# Reading a Binder Surface: Greasy Ridge, Charged Rim

The target is a DUF6378 domain-containing protein, and its binding site poses a mixed problem. Alanines, Phe37, Ile39, Val40, Leu53 and Leu54 form a greasy surface that wants to be covered. Around it sit charged residues, including Arg17, Lys32, Lys58 and Asp75, which are costly to bury without a partner. A small helical binder has to satisfy both. Structures and binding outcomes here are all computed, not measured, and they may be wrong.

Target sequence: MPAPDYLRRAAEIMEERGKQYDKPEGERSMGKCVAAFNIVTGRDLTEADGWLLLQILKDVRQWQRPGFHLDSAEDCIAYAALKAEAKQREAACNAR

Starting binder, the first running best: MEFNFDNLSPEQKKKLFELLSELLSDKNSYGGEDSIRLLFVLLGLYAGYSPEETIEKIVFFFRRFFNVKDFRIQ

In silico complex, binder last:
């Protein structure tokens, strides 16, 4: 599959699986995940850190198994987009 | 290192309950299931717990501080 098609597939997967409503002002699941972790541990992970970790785990899965795992490749790309979105939002909050 | 939920303020306990309840009830958003798994993996790594022990601590939190008798994690 040509490389641009992976970008299109990642966008399609996010739309299909993400049709469950996320409130416009609500947190994504990763935002809730890192917030819970930080409360329990006293750490300060960001949502972008969480998406980065998931992206890394998808690549680890791809490299640890024989053959090619399409889902891991597509999720890695989608998580990179979510990471970029979170990082941009976090930088805007820190711009003061 | 162990989780010590007793050291959390009432506001922190309430927020943690809300976050966990929302995460566990709304797994269908994109990346939601992976995010929940990441949370438990990270908590287990932080404390040195197995996944089963991490689940037990979270179930204990719900039962101990919010009286949720039938709470379960898959």
């Amino acid at each position: 599959m040509p490389a641009p098609d992976y970008l299109r597939r990642a966008a399609e997967i996010m739309e299909e699986r993400g049709k469950q409503y996320d409130k416009p002002e609500g947190e994504r699941s990763m935002g809730k995940c890192v917030a819970a972790f930080n409360i329990v541990t006293g750490r300060d992970l960001t949502e972008a850190d969480g998406w980065l970790l998931l992206q890394i785990l998808k690549d680890v899965r791809q490299w640890q198994r024989p053959g090619f795992h399409l889902d891991s490749a597509e999720d890695c790309i989608a998580y990179a987009a979510l990471k970029a979105e979170a990082k941009q939002r976090e930088a805007a909050c820190n711009a003061r | 290192m162990e989780f010590n939920f007793d050291n959390l303020s009432p506001e922190q306990k309430k927020k943690l309950f809300e976050l966990l309840s929302e995460l566990l009830s709304d797994k269908n958003s994109y990346g939601g299931e992976d995010s929940i798994r990441l949370l438990f993996v990270l908590l287990g790594l932080y404390a040195g717990y197995s996944p089963e022990e991490t689940i037990e601590k979270i179930v204990f939190f719900f039962r101990r501080f919010f009286n949720v008798k039938d709470f379960r994690i898959q």

## Asp26Glu/Tyr30His/Phe62Ala

If you tried Asp26Glu/Tyr30His/Phe62Ala in the binder, what outcome for binding would you anticipate?

A large predicted decline, so the starting design stays. In it, Asp26 on the first helix sits near the target's Asp22, a like charge. Tyr30, on the second helix, packs against Ile13, Met14, Arg17, Ala78, Tyr79 and Leu82 and hydrogen-bonds to Asp75. Phe62 has no steady target contact. The altered binder cannot be placed reliably, so its new contacts are unknown. Losing the large Phe62 side chain may unsettle the binder's own fold, but the three changes cannot be separated.

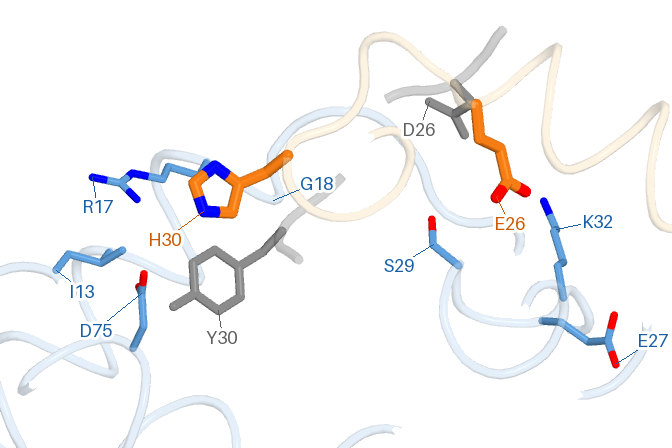
Tyr30His and Asp26Glu, laid onto the earlier design's pose, with the old side chains gray, the new ones orange and target residues such as Arg17, Lys32 and Asp75 blue. Each close-up shows one of several predicted models, with close polar atoms joined by dashes; the text follows the consensus of the predictions, so the two can differ.

## Asn28Asp/Leu43Ile

Is Asn28Asp/Leu43Ile expected to be affinity-enhancing or affinity-reducing?

Expected to be reducing, so the running best is kept. In the loop between the helices, Asn28 only grazes the target's Arg17 and Gln20, while Asp28 rests against Tyr21. On the second helix, Leu43 covers Phe37 and Val40, but Ile43 keeps only Phe37. The binder's Phe5 also lets go of Val40. Thinner greasy cover over Val40 is a plausible reason.

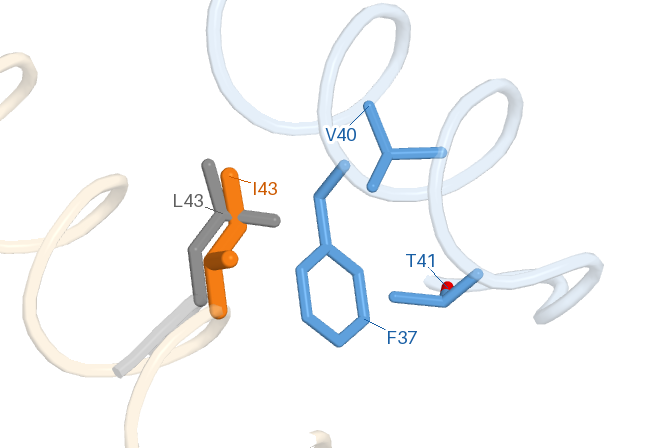
Leu43Ile beside the target's Phe37, Val40 and Thr41.

## Leu8Trp/Gly31Trp

How would binding to the target shift if the binder took on Leu8Trp/Gly31Trp?

It would probably weaken a great deal, and the running best stands. Leu8, in the leading loop, packs on the target's Ile39. Gly31, on the second helix, lightly touches Trp51 and Tyr79. With both tryptophans in place, no dependable pose emerges. The likely trouble is bulk, most obviously where glycine had no side chain at all.

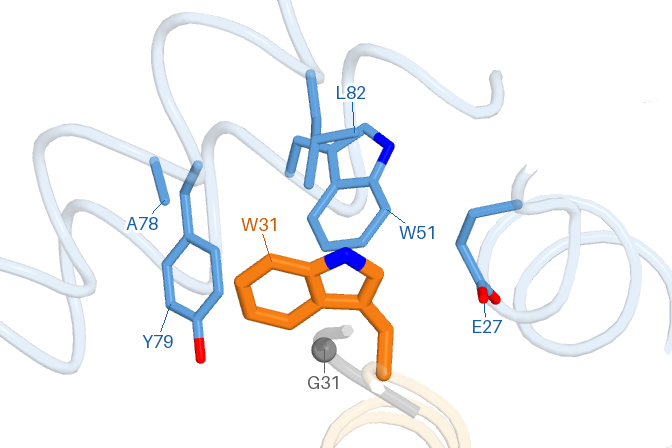
Gly31Trp near the target's Trp51, Tyr79 and Leu82.

## Lys15Ile/Asn28Leu

Will the target be bound less tightly after Lys15Ile/Asn28Leu?

Yes, less tightly, by prediction, and the running best is unchanged. On the first helix, Ile15 holds the same target residue as Lys15 did, Ile39. In the loop, Leu28 trades a glancing touch on Arg17 and Gln20 for one on Ser29. The binder's Ser35 loses its own contact with Ser29. These small shifts do not clearly explain the result.

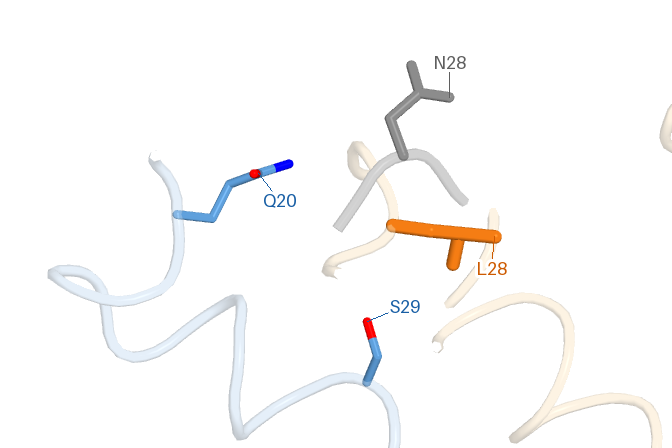
Asn28Leu beside the target's Gln20 and Ser29.

## Tyr30His/Gly31Glu

If you tried Tyr30His/Gly31Glu in the binder, what outcome for binding would you anticipate?

An improvement, by prediction, and this pair becomes the new running best. His30 gives up the broad packing of Tyr30 but hydrogen-bonds to the target's Arg17 and Asp75. Glu31, where glycine did little, hydrogen-bonds to Tyr21, packs on Tyr21 and Trp51, and forms a salt bridge with Arg28. Nearby, the binder's Asp26 gains a salt bridge with Lys32, while its Ser29 loses a hydrogen bond to the target's Ser29. An acid suits this arginine-bearing edge, though the pair's effects are not separated.

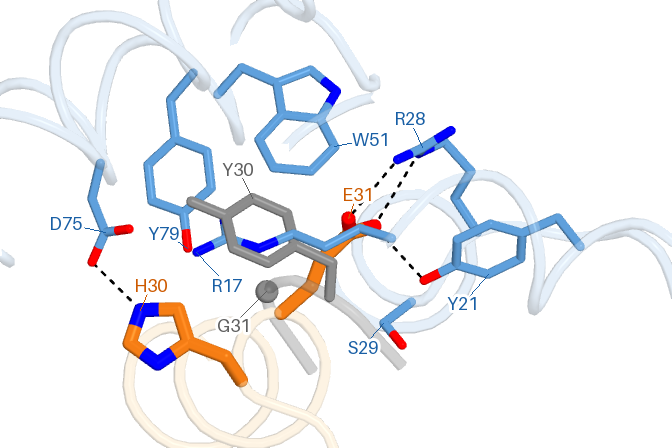
Tyr30His and Gly31Glu, with the old binder laid onto the new pose, near the target's Arg17, Tyr21, Arg28 and Asp75.

## Glu22Asn/Leu39Asn

Is Glu22Asn/Leu39Asn expected to be affinity-enhancing or affinity-reducing?

Expected to be strongly reducing, so the running best remains. Glu22, on the first helix, packs on the target's Lys32 and forms a salt bridge with it. Leu39, on the second, covers Cys33, Ala36 and Phe37. The double asparagine version has no trustworthy pose. Asparagine offers Lys32 no charge and puts a polar group against a greasy patch, which probably hurts, though the two effects are not separated.

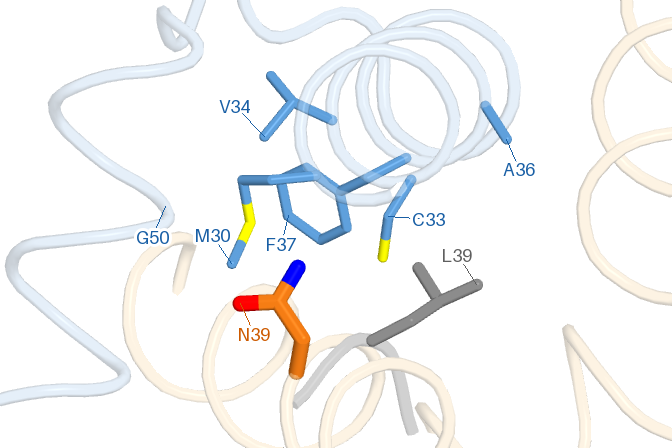
Leu39Asn among the target's Cys33, Ala36 and Phe37.

## Leu20Met/Asp34Ile

How would binding to the target shift if the binder took on Leu20Met/Asp34Ile?

It would likely weaken sharply, and the running best holds. On the first helix, position 20 grazes the target's Ala36 either way. On the second, Asp34 makes a salt bridge with Lys58 and a hydrogen bond to Tyr79, despite lying near the like-charged Asp75. Ile34 packs on Trp51, Leu54 and Tyr79 but loses both polar links. His30 also exchanges its hydrogen bond to Asp75 for one to Tyr79. Leaving Lys58 without its acidic partner is a likely cost.

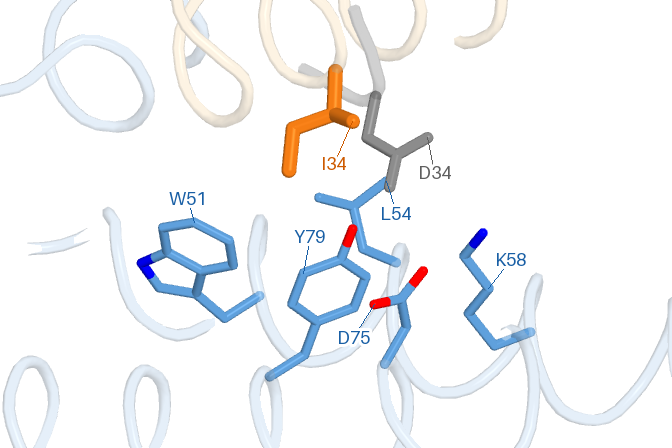
Asp34Ile near the target's Leu54, Lys58, Asp75 and Tyr79.

## Glu31Pro/Asp34Gly

Will the target be bound less tightly after Glu31Pro/Asp34Gly?

Yes, far less tightly, by prediction, so the running best is retained. Both positions lie on the second helix: Glu31 engages the target's Tyr21, Trp51 and Arg28, and Asp34 engages Lys58 and Tyr79. No reliable pose survives the pair. Proline and glycine both tend to disfavor helices, and two useful acids vanish as well, so either loss could contribute.

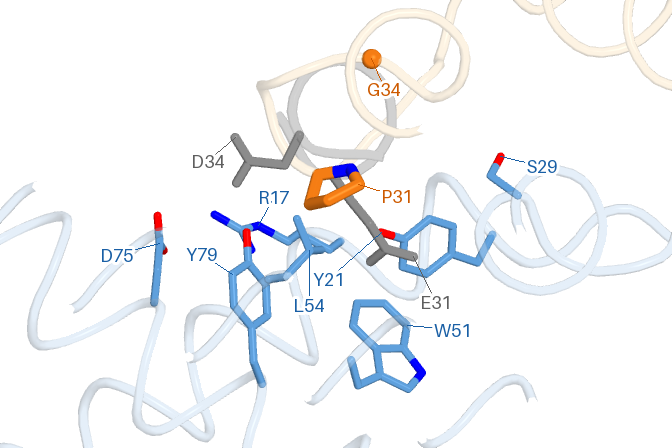
Glu31Pro and Asp34Gly near the target's Tyr21, Trp51, Leu54 and Tyr79.

## Leu20Val/Ser35Ile/Val68Glu

If you tried Leu20Val/Ser35Ile/Val68Glu in the binder, what outcome for binding would you anticipate?

A large predicted decline, leaving the running best in place. Ser35, on the second helix, touches the target's Ser29; Ile35 keeps that and adds Met30 and Cys33. Val20 loses its predecessor's faint touch on Ala36, and position 68, in a loop, has no steady target contact before or after. Elsewhere, Leu16 drops Ile39 and Glu31 loses its salt bridge with Arg28. The contacts do not account for so large a fall, and the changes are not separated.

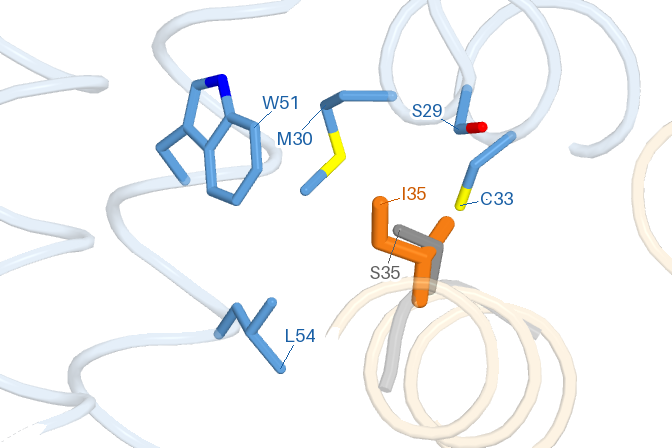
Ser35Ile near the target's Ser29, Met30 and Cys33.

## His30Tyr/Leu42Asn

Is His30Tyr/Leu42Asn expected to be affinity-enhancing or affinity-reducing?

Expected to be strongly reducing, and the running best stays. His30 hydrogen-bonds to the target's Arg17 and Asp75; this change restores the original tyrosine. Leu42, further along the same helix, packs on Phe37 and Leu53. The new pose is too uncertain to read. Polar asparagine is a poor match for that greasy pair, which may explain much of the loss.

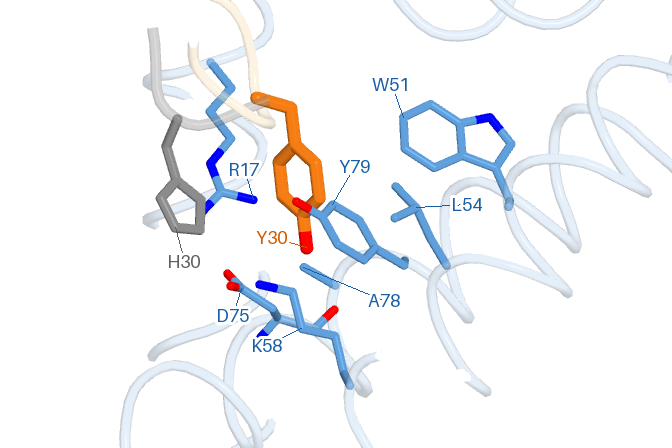
His30Tyr, laid onto the earlier design's pose, near the target's Arg17, Asp75 and Tyr79.

## Asp26Glu/Ser35Ile/Pro51Glu

How would binding to the target shift if the binder took on Asp26Glu/Ser35Ile/Pro51Glu?

It would probably strengthen, and this trio becomes the new running best. Glu26 preserves Asp26's hydrogen bond to the target's Ser29 and its salt bridge with Lys32. Ile35 keeps Ser29 and adds Met30 and Cys33. Position 51, on the third helix, has no steady target contact in either form. Glu31 loses its salt bridge with Arg28, and Leu38 loses Cys33. Extra greasy cover from Ile35 is a reasonable explanation, but the same change also appeared in a losing set, so its own effect is unsettled.

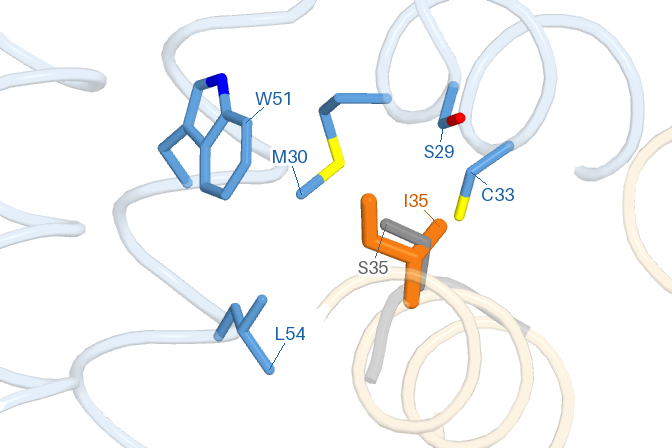
Ser35Ile in this trio, near the target's Ser29, Met30 and Cys33.

## Glu22Asp/Glu26Val/Leu43Gln

Will the target be bound less tightly after Glu22Asp/Glu26Val/Leu43Gln?

Yes, far less tightly, by prediction, so the running best is kept. Glu22 and Glu26, both on the first helix, each pair with the target's Lys32, and Glu26 also hydrogen-bonds to Ser29. Leu43 covers Phe37 and Val40. The changed binder has no dependable placement. Valine removes a charge facing Lys32, and glutamine sets a polar group on a greasy patch; both probably hurt.

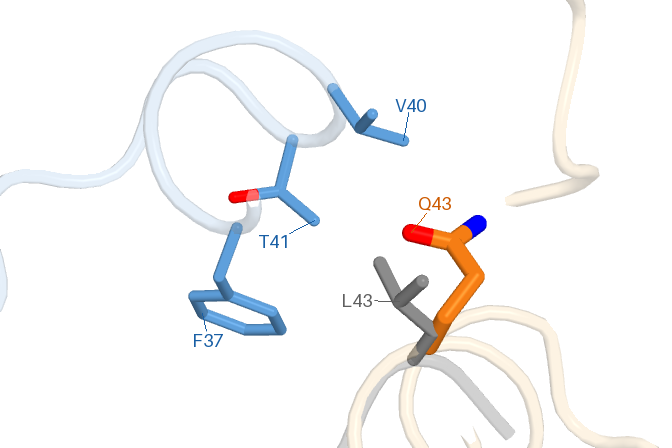
Leu43Gln beside the target's Phe37, Val40 and Thr41.

## Leu16Tyr/Leu42Gln/Leu43Val

If you tried Leu16Tyr/Leu42Gln/Leu43Val in the binder, what outcome for binding would you anticipate?

A large predicted decline, and the running best is unchanged. All three leucines cover the target's greasy surface: Leu16 on Ala36 and Val40, Leu42 on Phe37 and Leu53, Leu43 on Phe37 and Val40. Their replacements yield no reliable pose. Swapping a connected set of leucines for side chains of different size and polarity likely spoils the fit, without showing which change matters most.

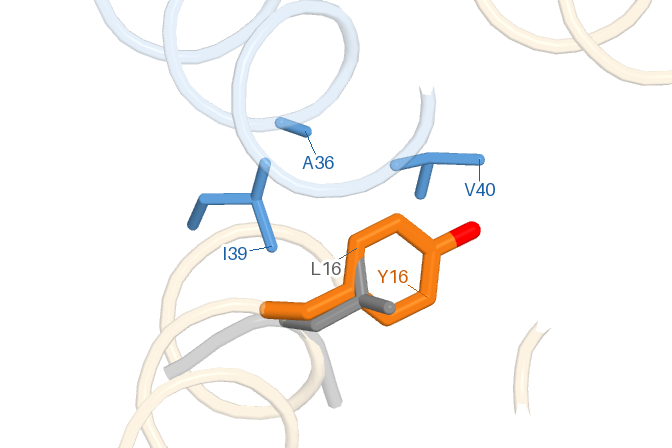
Leu16Tyr near the target's Ala36, Ile39 and Val40.

## Glu26Arg/His30Gln/Leu38Val

Is Glu26Arg/His30Gln/Leu38Val expected to be affinity-enhancing or affinity-reducing?

Expected to be reducing, so the running best stands. Arg26 keeps the hydrogen bond to the target's Ser29 but loses the salt bridge with Lys32 and sits near Lys23, a like charge. Gln30 merely skims its surroundings, without His30's hydrogen bond to Asp75. On the second helix, Val38 retains Met30 and Leu54 and picks up Cys33, but releases Gly50 and Leu53. Placing a positive charge beside lysines is one probable cost among the three.

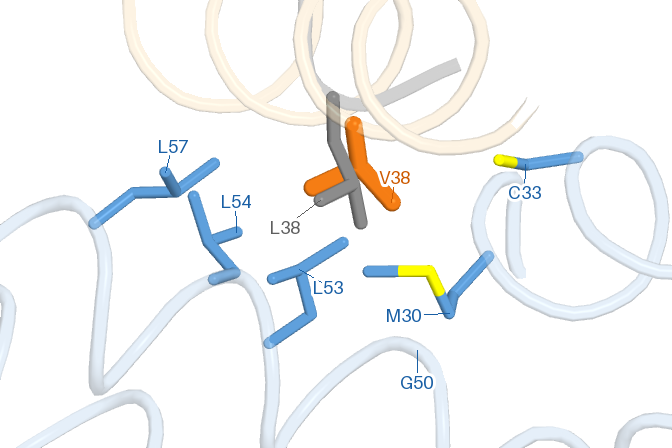
Leu38Val near the target's Met30, Gly50, Leu53 and Leu54.

## Lys15Arg/Leu38Phe/Val59Tyr

How would binding to the target shift if the binder took on Lys15Arg/Leu38Phe/Val59Tyr?

It would likely weaken, and the running best remains. Arg15 still packs on the target's Ile39 and adds a salt bridge with Glu27. Phe38 keeps all of Leu38's partners, Met30, Gly50, Leu53 and Leu54, and adds Cys33. Position 59, on the third helix, has no steady target contact. Meanwhile, Asp34 stops packing on Leu54 and Leu39 loses Ala36. The larger Phe38 may crowd its neighbors, but the contacts alone do not settle it.

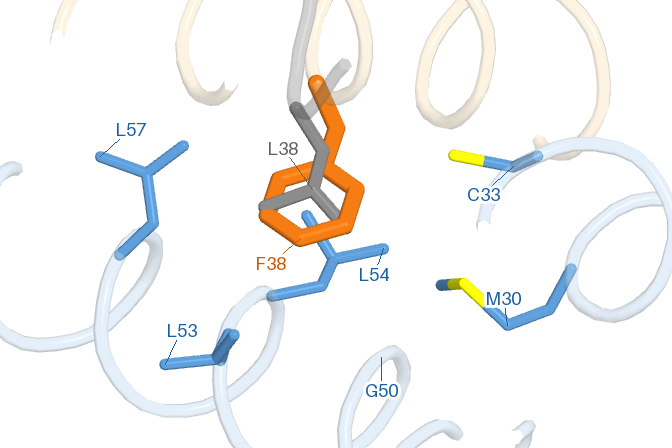
Leu38Phe near the target's Met30, Cys33, Leu53 and Leu54.

## Phe3Arg/Leu19Met/Asp34Gln

Will the target be bound less tightly after Phe3Arg/Leu19Met/Asp34Gln?

Yes, far less tightly, by prediction, so the running best holds. In the leading loop, Phe3 packs on the target's Val40; Arg3 finds no steady partner. On the first helix, Met19 keeps Lys32 and Ala35 but loses Ala36. Gln34 hydrogen-bonds to Lys58 and still packs on Leu54, yet the salt bridge with Lys58 and the hydrogen bond to Tyr79 are gone. Neutral glutamine cannot replace aspartate's charge, a likely part of the loss.

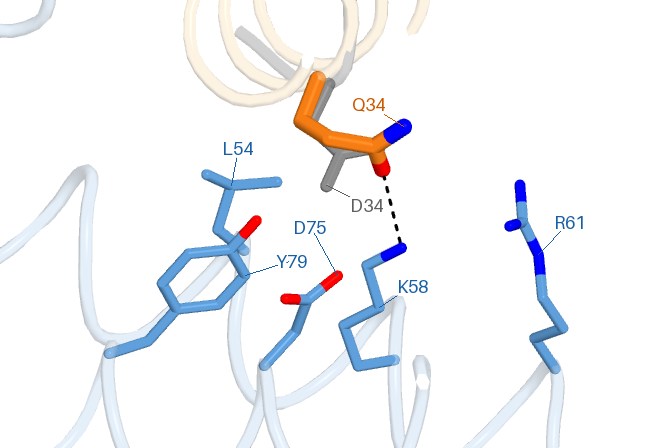
Asp34Gln near the target's Leu54, Lys58, Asp75 and Tyr79.

## Phe3Met/Ala47Phe/Glu52Gln

If you tried Phe3Met/Ala47Phe/Glu52Gln in the binder, what outcome for binding would you anticipate?

An improvement, by prediction, and these changes enter the new running best. Met3 keeps Phe3's packing on the target's Val40. Near the end of the second helix, Ala47 touched nothing steadily, whereas Phe47 packs on Val40 and Thr41. Position 52, on the third helix, stays off the target. In exchange, Phe5 loses Val40 and His30 stops packing on Arg17. The added greasy cover from Phe47 plausibly helps, though the trio is not separated.

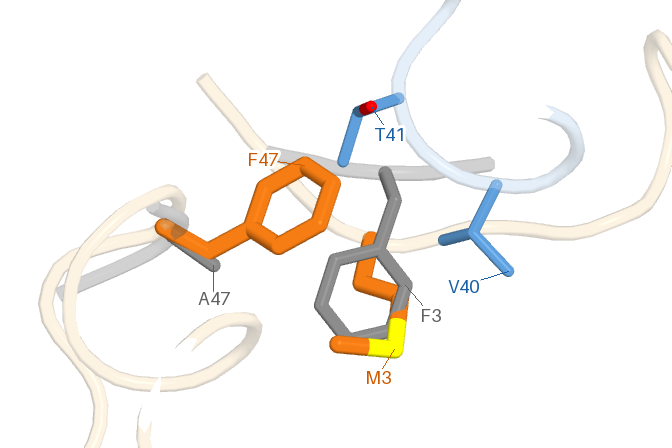
Phe3Met and Ala47Phe beside the target's Val40 and Thr41.

## The Best Design

The last running best is the best design overall, predicted to bind far better than the start. It carries Phe3Met, Asp26Glu, Tyr30His, Gly31Glu, Ser35Ile, Ala47Phe, Pro51Glu and Glu52Gln.

Final binder: MEMNFDNLSPEQKKKLFELLSELLSEKNSHEGEDIIRLLFVLLGLYFGYSEQETIEKIVFFFRRFFNVKDFRIQ

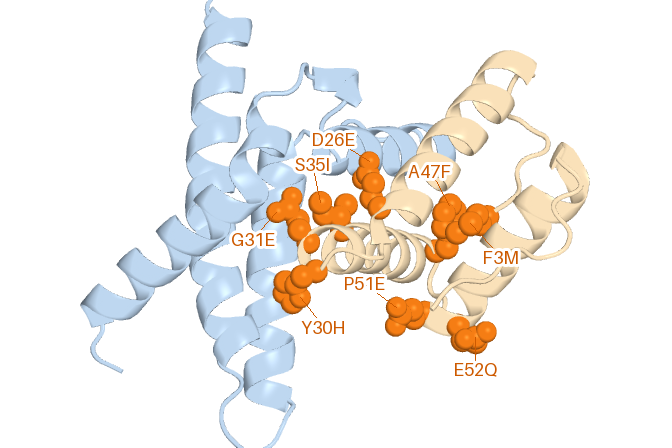
The whole final complex, with the target pale blue, the binder pale orange, and the side chains that differ from the start as orange spheres.

## What This Target Wants from a Binder

The predictions favor a greasy core with acids around it. Binder positions 16, 19, 38, 39, 42 and 43 cover the target's surface from Lys32 to Val40 and across to Leu54, and leucine is the residue kept at each. Polar replacements at 39, 42 and 43 appear only in losing sets, as do the changes of size or shape at 38 and 43. Positions 3 and 47 favor greasy side chains near Val40, and isoleucine at 35 looks useful beside Met30 and Cys33, though it has both won and lost in company.

Acids suit positions 22 and 26, facing Lys32, and position 34, facing Lys58. At 34, isoleucine, glycine and glutamine all sit in sets predicted to be far worse. Glutamate at 31 reaches Tyr21 and, in the final design, Arg17. Histidine at 30 pairs with Asp75, but it has appeared in both losing and winning sets, so its own value remains open.

What to avoid, on these predictions, is a polar side chain on the greasy core, a lost acid opposite a lysine, a positive charge near Lys23 and Lys32, and proline or glycine within the second helix. Most changes came in groups, so these are leanings to test one at a time.